# Fitting a nanobody to the helical face of an HPt domain

How does a binder cover a greasy patch without smothering the polar groups around it? Hydrophobic side chains gain from burial, whereas charges and hydroxyls need new partners once their water is gone. That was the problem posed by a helical site on an HPt domain-containing protein from Dubosiella newyorkensis. Every structure here was generated by a model, and every effect on binding was predicted from those structures rather than measured.

The target: MYTLKDCFKELGGSYEEVRKRLPSDKMIVKFLKKFIDDPSFASLQEAIQNKDREQAFLAAHTLKGVCQNLGMHDLYMQANQLSDLLRHEWDEQGVLVFEETVPVYERAIQAIEKI

The starting nanobody: QVQLQESGGGLVQAGGSLRLSCAASGGDFEILEMAWFRQAPGKAREFAAGIYVFLDLPDYEDSVKGRFTISRDNAKNTMYLQMNSLKPEDTAVYYCAAIIKEYIRSTGKYKYYLYWGKGTQVTVSS

Here is the predicted structure of the unmutated complex.
């Protein structure tokens, strides 16, 4: 029996905090399932591959905002770090942080798929 | 092809206000995020404010927080930047930017493009 609390534990977040923003479990599930189709991660990956700093920053900023609002704290931390690193200039460390972000993203998707 | 058109720039006294608009048009596209960047003379273009379309979430650089407000009209694919309490250091060309998702028929994949407007000049006099 896999609950929303179990899911948020795997996401590194808090079910209780998300419930303050989203008024029902049905709403929370709806938005988490929509995240599976959210293109911000794919946009970020493409921008990193192309060394497009401005697109990478903007995509990371987007992913950060989504994760913060949906309680995906572990992924939020990765997106926030990328956003900070790429805000003003290209930093090759952003490539390394993105590579670390991939498994965090995959874990988030797998956790959401179980609900 | 997607086009972004800025308007609303101009000359204003310090302490004054301006409202910028950016309208997206052309083609069949999905906008993922819209943002304002600005480029002061002799400086790199830098992020000022942005809004993620899915959740309607704004974000601001520290230098503009509390003075600038970003908003969108979803029905019109138009973004606005309300700029209050303007300072001479806000003088810059302001560019609208958008990340657009586009389906590429020849590859069968989606591709993401960063599109830029042509910019609108904001000049804040002392």
């Amino acid at each position: 029996m896999y609950t929303l609390k179990d899911c948020f534990k795997e996401l590194g977040g808090s079910y209780e905090e998300v419930r303050k923003r989203l008024p029902s479990d049905k709403m929370i599930v709806k938005f988490l399932k929509k995240f599976i189709d959210d293109p911000s991660f794919a946009s970020l990956q493409e921008a990193i591959q192309n060394k497009d700093r401005e697109q990478a920053f903007l995509a990371a900023h987007t992913l950060k905002g989504v994760c913060q609002n949906l309680g995906m704290h572990d992924l939020y931390m990765q997106a926030n770090q990328l956003s900070d690193l790429l805000r003003h200039e290209w930093d090759e460390q952003g490539v390394l942080v993105f590579e670390e972000t991939v498994p965090v993203y995959e874990r988030a998707i797998q956790a959401i798929e179980k609900i | 092809q997607v086009q972004l058109q800025e308007s609303g720039g101009g000359l204003v006294q310090a302490g004054g206000s301006l409202r910028l608009s950016c309208a997206a048009s052309g083609g069949d596209f999905e906008i993922l995020e819209m943002a304002w960047f600005r480029q002061a003379p002799g400086k790199a273009r830098e992020f000022a404010a942005g809004i993620y379309v899915f959740l309607d979430l704004p974000d601001y650089e520290d230098s503009v927080k509390g003075r600038f407000t970003i908003s969108r009209d979803n029905a019109k694919n138009t973004m606005y930047l309300q700029m209050n309490s303007l300072k001479p250091e806000d003088t810059a060309v302001y560019y609208c930017a958008a990340i657009i998702k586009e389906y590429i028929r020849s590859t069968g994949k989606y591709k993401y493009y960063l599109y830029w407007g042509k910019g609108t000049q904001v000049t804040v006099s002392s």

Residues are numbered sequentially along each chain, with no antibody scheme. At the start, the binder's CDR1 touched target P39, L58 and T62, its CDR2 stretched from target F31 to N69, and its CDR3 reached target A42, S43 and E46. The framework joined in, with salt bridges from binder R45 to target E54 and from binder E61 to target R87. Each variant was built on the best design so far, which we will call the working design, and compared with it.

## 1. E33Y/Y112K

Compared with the starting nanobody, E33Y/Y112K was predicted to reduce affinity. Binder E33 had hydrogen-bonded to target T62, while the ring of binder Y112 had lain along target P39, A42, S43 and E46. The variant could not be placed reliably, so we cannot say what became of those contacts or which swap mattered.

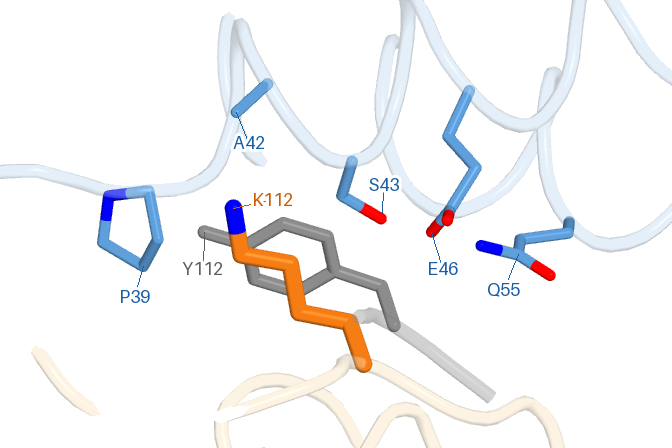
Y112K laid onto the earlier pose near target P39, A42, S43 and E46, with the old side chain gray, the new one orange and target residues blue. Only one of the repeated predictions is pictured each time, with dashes for its possible hydrogen bonds; the description keeps to bonds found in a majority of the models.

## 2. E33W/L55Y

Applied to the same binder, E33W/L55Y was predicted to be detrimental to binding. Binder E33 had rested on target L58 and T62, and binder L55 on target V66 and N69. Both swaps introduced bulky rings, so crowding was plausible, but no trustworthy pose emerged to test that idea.

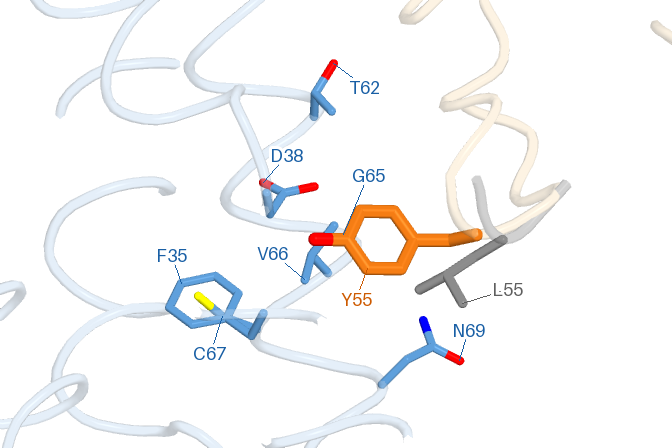
L55Y laid onto the earlier pose, among target F35, D38, V66 and N69.

## 3. L32I/L55R

For L32I/L55R, the computed call was worse. Binder L32 had touched target P39, and isoleucine merely moved its branch point, whereas arginine put a charge where binder L55 had met the nonpolar target V66. The binding geometry was uncertain, leaving the cause open, and the starting sequence remained the working design.

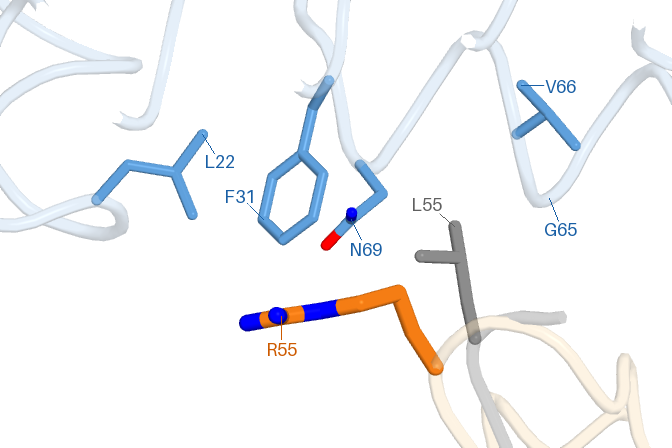
L55R with target L22, F31, V66 and N69.

## 4. Y52N/F54L

Y52N/F54L appeared strongly beneficial to modelled binding. Binder Y52 had hydrogen-bonded to target D38 and leaned on target T62 and V66. The smaller asparagine kept the D38 bond and the V66 contact, and also bonded to target S40. At binder position 54, phenylalanine had packed against target F31 and K34; leucine lay against target D37 and D38, with a backbone hydrogen bond to K34.

The neighbours adjusted too. Binder E33 left target L58 and bonded to S40, binder L55 reached target F35, and binder L57 reached target F31. Smaller side chains may have let CDR2 settle more comfortably, though the credit belonged to the pair. Both swaps were carried forward.

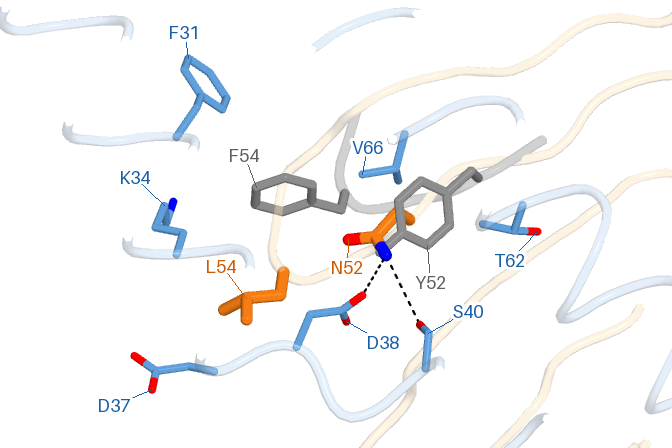
Y52N/F54L with target F31, K34, D37, D38, S40 and V66.

## 5. E33F/Y112E

Binding was computed for E33F/Y112E, which hurt it badly. Binder F33 packed against target P39, S40 and T62 but lacked glutamate's hydrogen bond to S40. Binder E112 bonded to target S43, yet surrendered the tyrosine's broad contact and sat close to target E46. Repulsion between those carboxylates probably contributed.

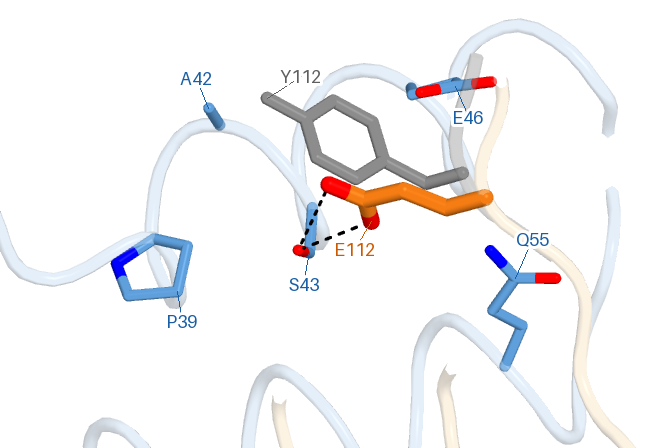
Y112E beside target A42, S43 and E46.

## 6. L54K

Compared with the working design, L54K was predicted to enhance affinity. Like the leucine, binder K54 lay against target D37 and D38, although the backbone bond to target K34 disappeared. Binder L55 also took over the contact with target F31 from binder L57. No salt bridge was seen, but a positive charge plausibly suited this acidic edge. The lysine was kept.

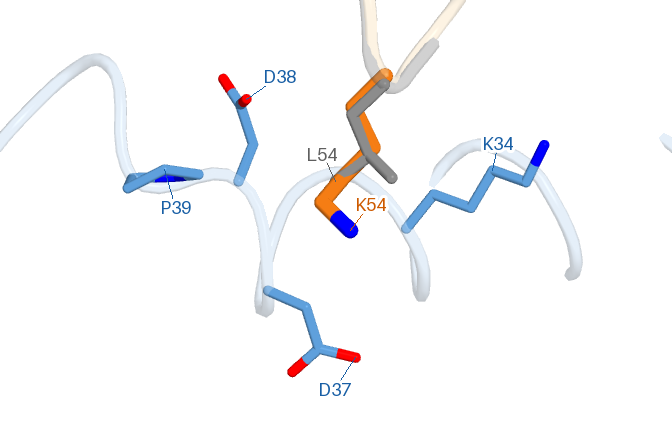
L54K near target K34, D37, D38 and P39.

## 7. N52L

In this binder, N52L was predicted to be highly detrimental to binding. Binder N52 had hydrogen-bonded to target D38 while touching target V66, and the variant found no dependable pose. Leucine is close to asparagine in size but has no polar group, which suggested that the amide's chemistry mattered here.

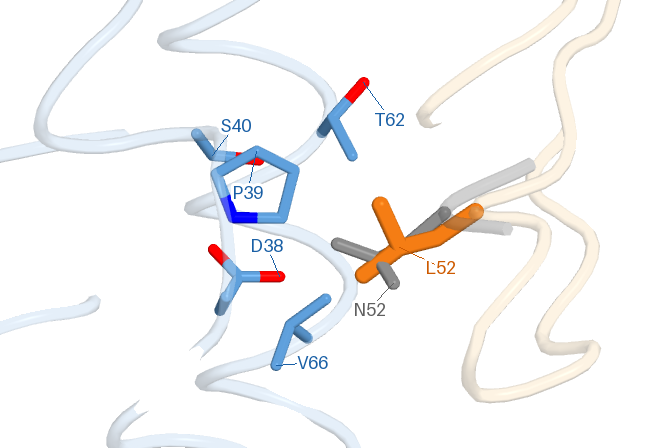
N52L with target D38, S40, T62 and V66.

## 8. Y113W

The predicted verdict on Y113W was worse. Binder Y113 had only grazed target Q55, and tryptophan did the same. The contacts did not explain this loss.

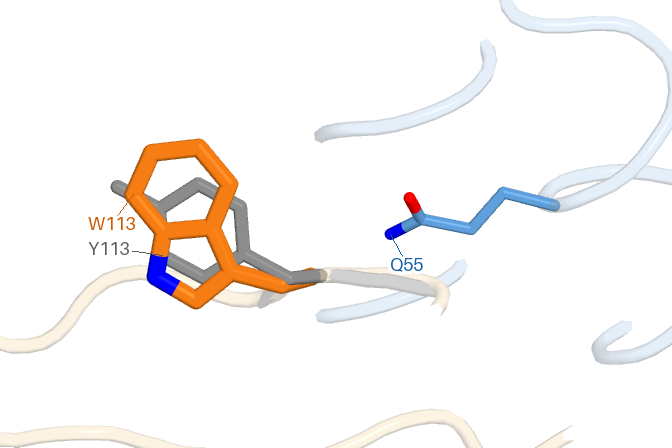
Y113W beside target Q55.

## 9. L57Y

L57Y appeared very damaging to predicted binding. Binder L57 had nestled against target V66, N69 and L70, of which tyrosine retained only N69. Nearby, binder L55 lost target F31 and F35. The longer, rigid ring probably fitted this hydrophobic patch poorly and unsettled its neighbour.

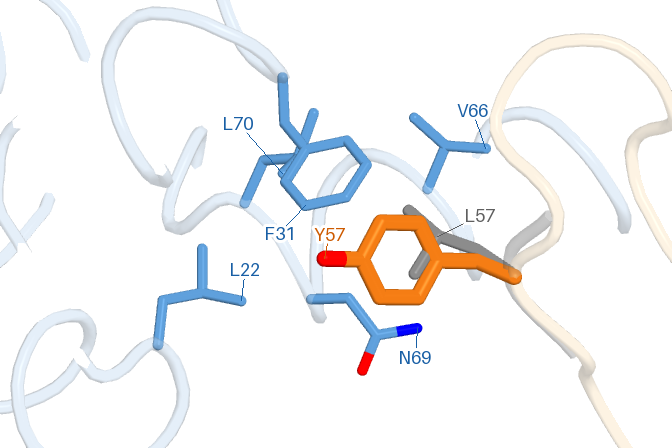
L57Y among target F31, V66, N69 and L70.

## 10. L32F/I99L

When binding was modelled for L32F/I99L, the pair hurt it severely. Binder F32 kept target P39 and added S43, while binder L99 kept target L58 and A59 but let go of Q55. Notice what happened elsewhere: binder N52 lost both target D38 and V66, and binder E33 moved its hydrogen bond from target S40 to T62. That disturbance may have outweighed the added packing, though neither swap was tested alone.

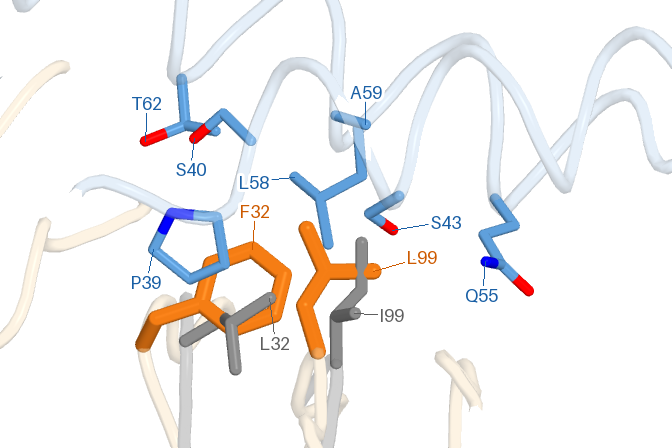
L32F/I99L with target P39, S43, Q55, L58 and A59.

## 11. L57I/K101R

Relative to the working design, L57I/K101R was predicted to raise affinity. Isoleucine preserved the contacts of binder L57 with target V66, N69 and L70. Binder K101 had lacked a consistent partner, whereas arginine rested on target P39. Meanwhile, binder L55 lost target F31, and binder Y112 lost a backbone bond to target Q55. The new proline contact or a snugger isoleucine could have explained the gain, and both swaps entered the working design.

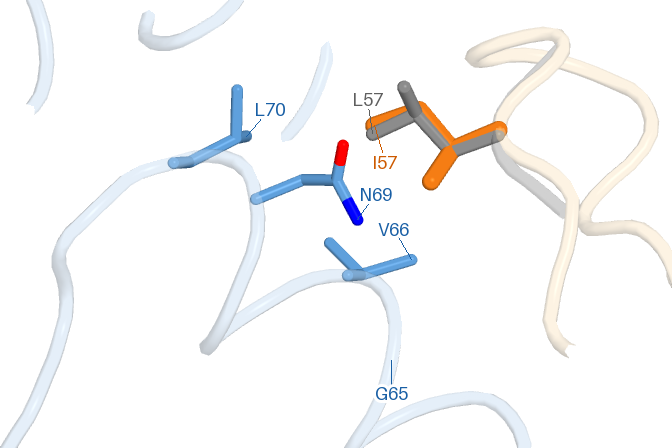
L57I against target G65, V66, N69 and L70.

## 12. Y112D/L114F

Applied to that updated binder, Y112D/L114F was predicted to be very harmful to binding. Binder Y112 had covered target A42, S43 and E46, but the short aspartate hardly reached the surface. At binder position 114, phenylalanine exchanged target E54 for L58 while keeping Q55. The whole pose moved, and binder K54 came away from target D37 and D38, so part of the cost may have been paid in a different loop.

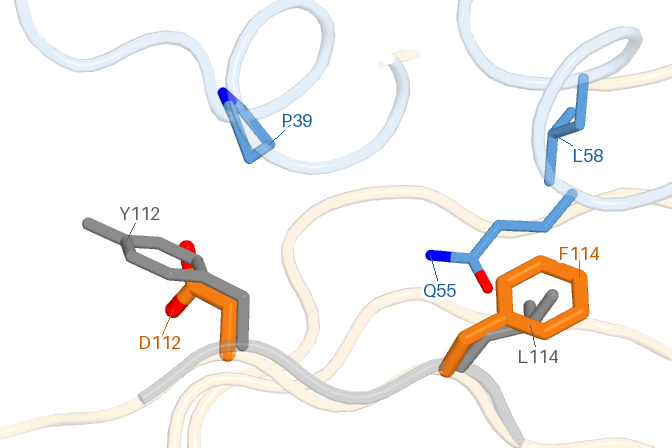
Y112D/L114F near target P39, Q55 and L58, with the old binder laid onto the new pose.

## 13. L55Y/I99V

For L55Y/I99V, the computed call was far worse. Binder L55 had packed against target K34, F35 and V66, and tyrosine added hydrogen bonds to the backbone of target F31 and F35. However, the shorter binder V99 held target L58 without reaching Q55 or A59, and binder N52 lost its bond to target D38. The new hydrogen bonds apparently failed to repay those losses.

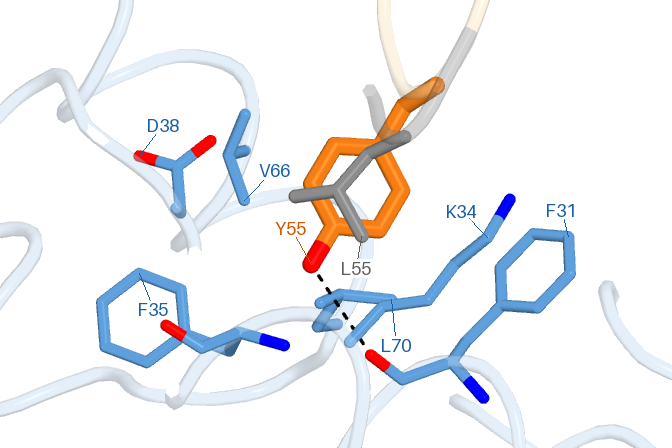
L55Y with target F31, K34, F35, V66 and L70.

## 14. R101P

R101P appeared strongly detrimental to modelled binding. Binder R101 had touched target P39, whereas proline made no lasting contact. Binder Y112 also lost its backbone bond to target E46, and binder E61 its bond to target H61. Because proline restricts the backbone, it may have reshaped CDR3 as well as removing a contact.

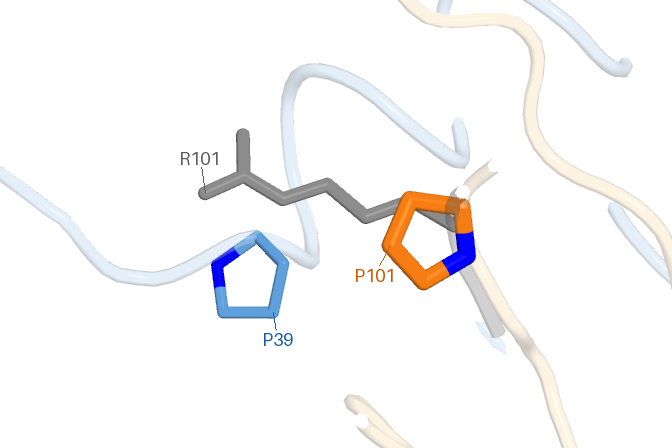
R101P beside target P39.

## 15. E33A

Binding was predicted for E33A, which neither helped nor hurt appreciably. Alanine gave up the hydrogen bond from binder E33 to target S40 and only brushed target T62, while binder L55 regained target F31. Perhaps the glutamate's bond had only just repaid the cost of stripping water from its charge. The working design retained E33.

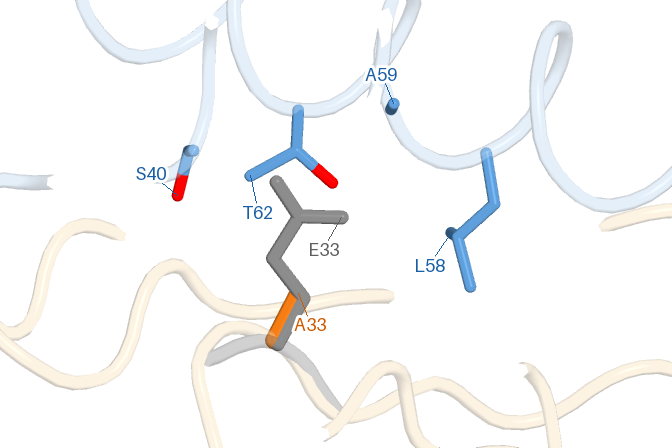
E33A near target S40, L58, A59 and T62.

## 16. N52F

Compared with the working design, N52F was predicted to reduce affinity sharply. Phenylalanine still touched target V66 but could not hydrogen-bond to target D38. The nanobody shifted, taking binder K54 off target D37 and D38, and binder L55 off target F35. As with leucine at this position, a nonpolar side chain seemed a poor neighbour for the target's aspartate.

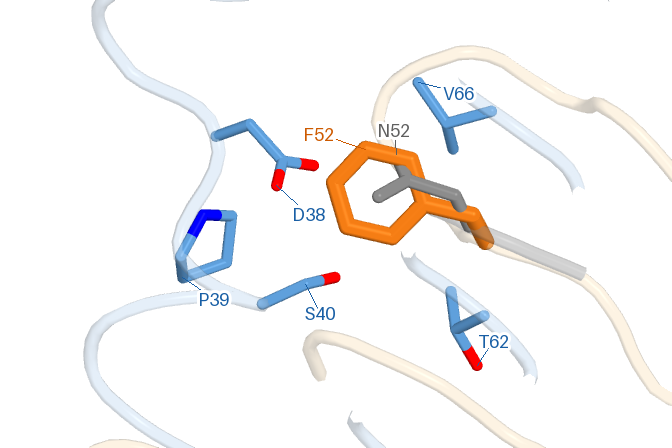
N52F with target D38, S40, T62 and V66.

## 17. E33Q/Y112V

In this binder, E33Q/Y112V was predicted to be strongly detrimental to binding. Glutamine reproduced the contacts of binder E33 with target S40 and T62. Valine, however, lost the tyrosine's packing along target A42, S43 and E46 and its backbone bond to E46, and binder R101 slipped off target P39. Losing the ring was the likelier cause, although this variant did not isolate it.

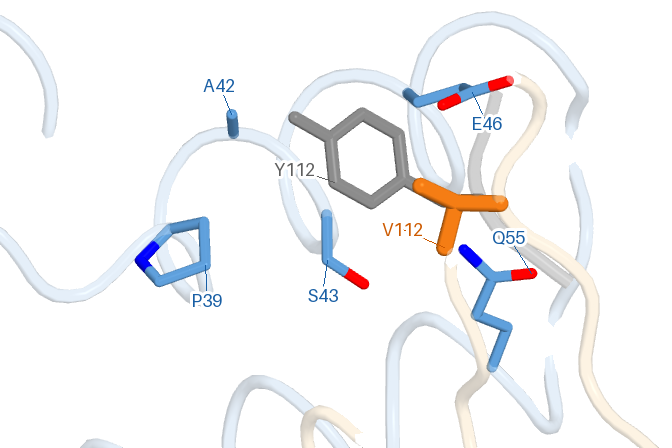
Y112V beside target P39, A42, S43 and E46.

## What this target wants from a binder

The best design overall carried Y52N/F54K/L57I/K101R and was predicted to bind far better than the start, with a confidently modelled interface.

Its sequence: QVQLQESGGGLVQAGGSLRLSCAASGGDFEILEMAWFRQAPGKAREFAAGINVKLDIPDYEDSVKGRFTISRDNAKNTMYLQMNSLKPEDTAVYYCAAIIREYIRSTGKYKYYLYWGKGTQVTVSS

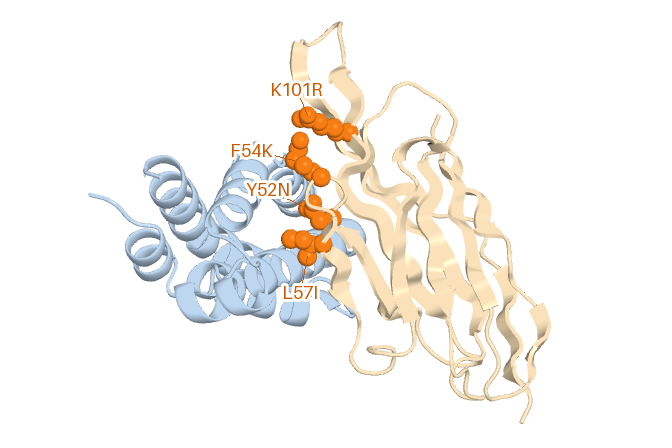
The whole final complex, with the target pale blue, the binder pale orange and the side chains that differ from the start as orange spheres.

The clearest lessons came from CDR2. The predictions favored a compact hydrogen-bonding amide at binder position 52, facing target D38, and a lysine at binder position 54, beside target D37 and D38. They favored branched aliphatic side chains at binder positions 55 and 57, over target F35, V66 and L70, although position 55 was only ever changed with a partner.

In CDR3, they favored binder I99 on target Q55, L58 and A59, binder R101 on target P39, and binder Y112 along target A42, S43 and E46, largely on the evidence of paired swaps. The untested framework supplied the aromatic binder F37 and F47 over target F57 and L58, along with salt bridges to target E54 and R87. Binder position 33, despite its hydrogen bond, tolerated alanine.

In the binder, the predictions disfavored nonpolar residues at 52, tyrosine at 57, proline at 101, tryptophan at 113, and every pair that removed Y112. On this surface, the preferred side chains matched the local polarity and left their neighbours' important contacts in place.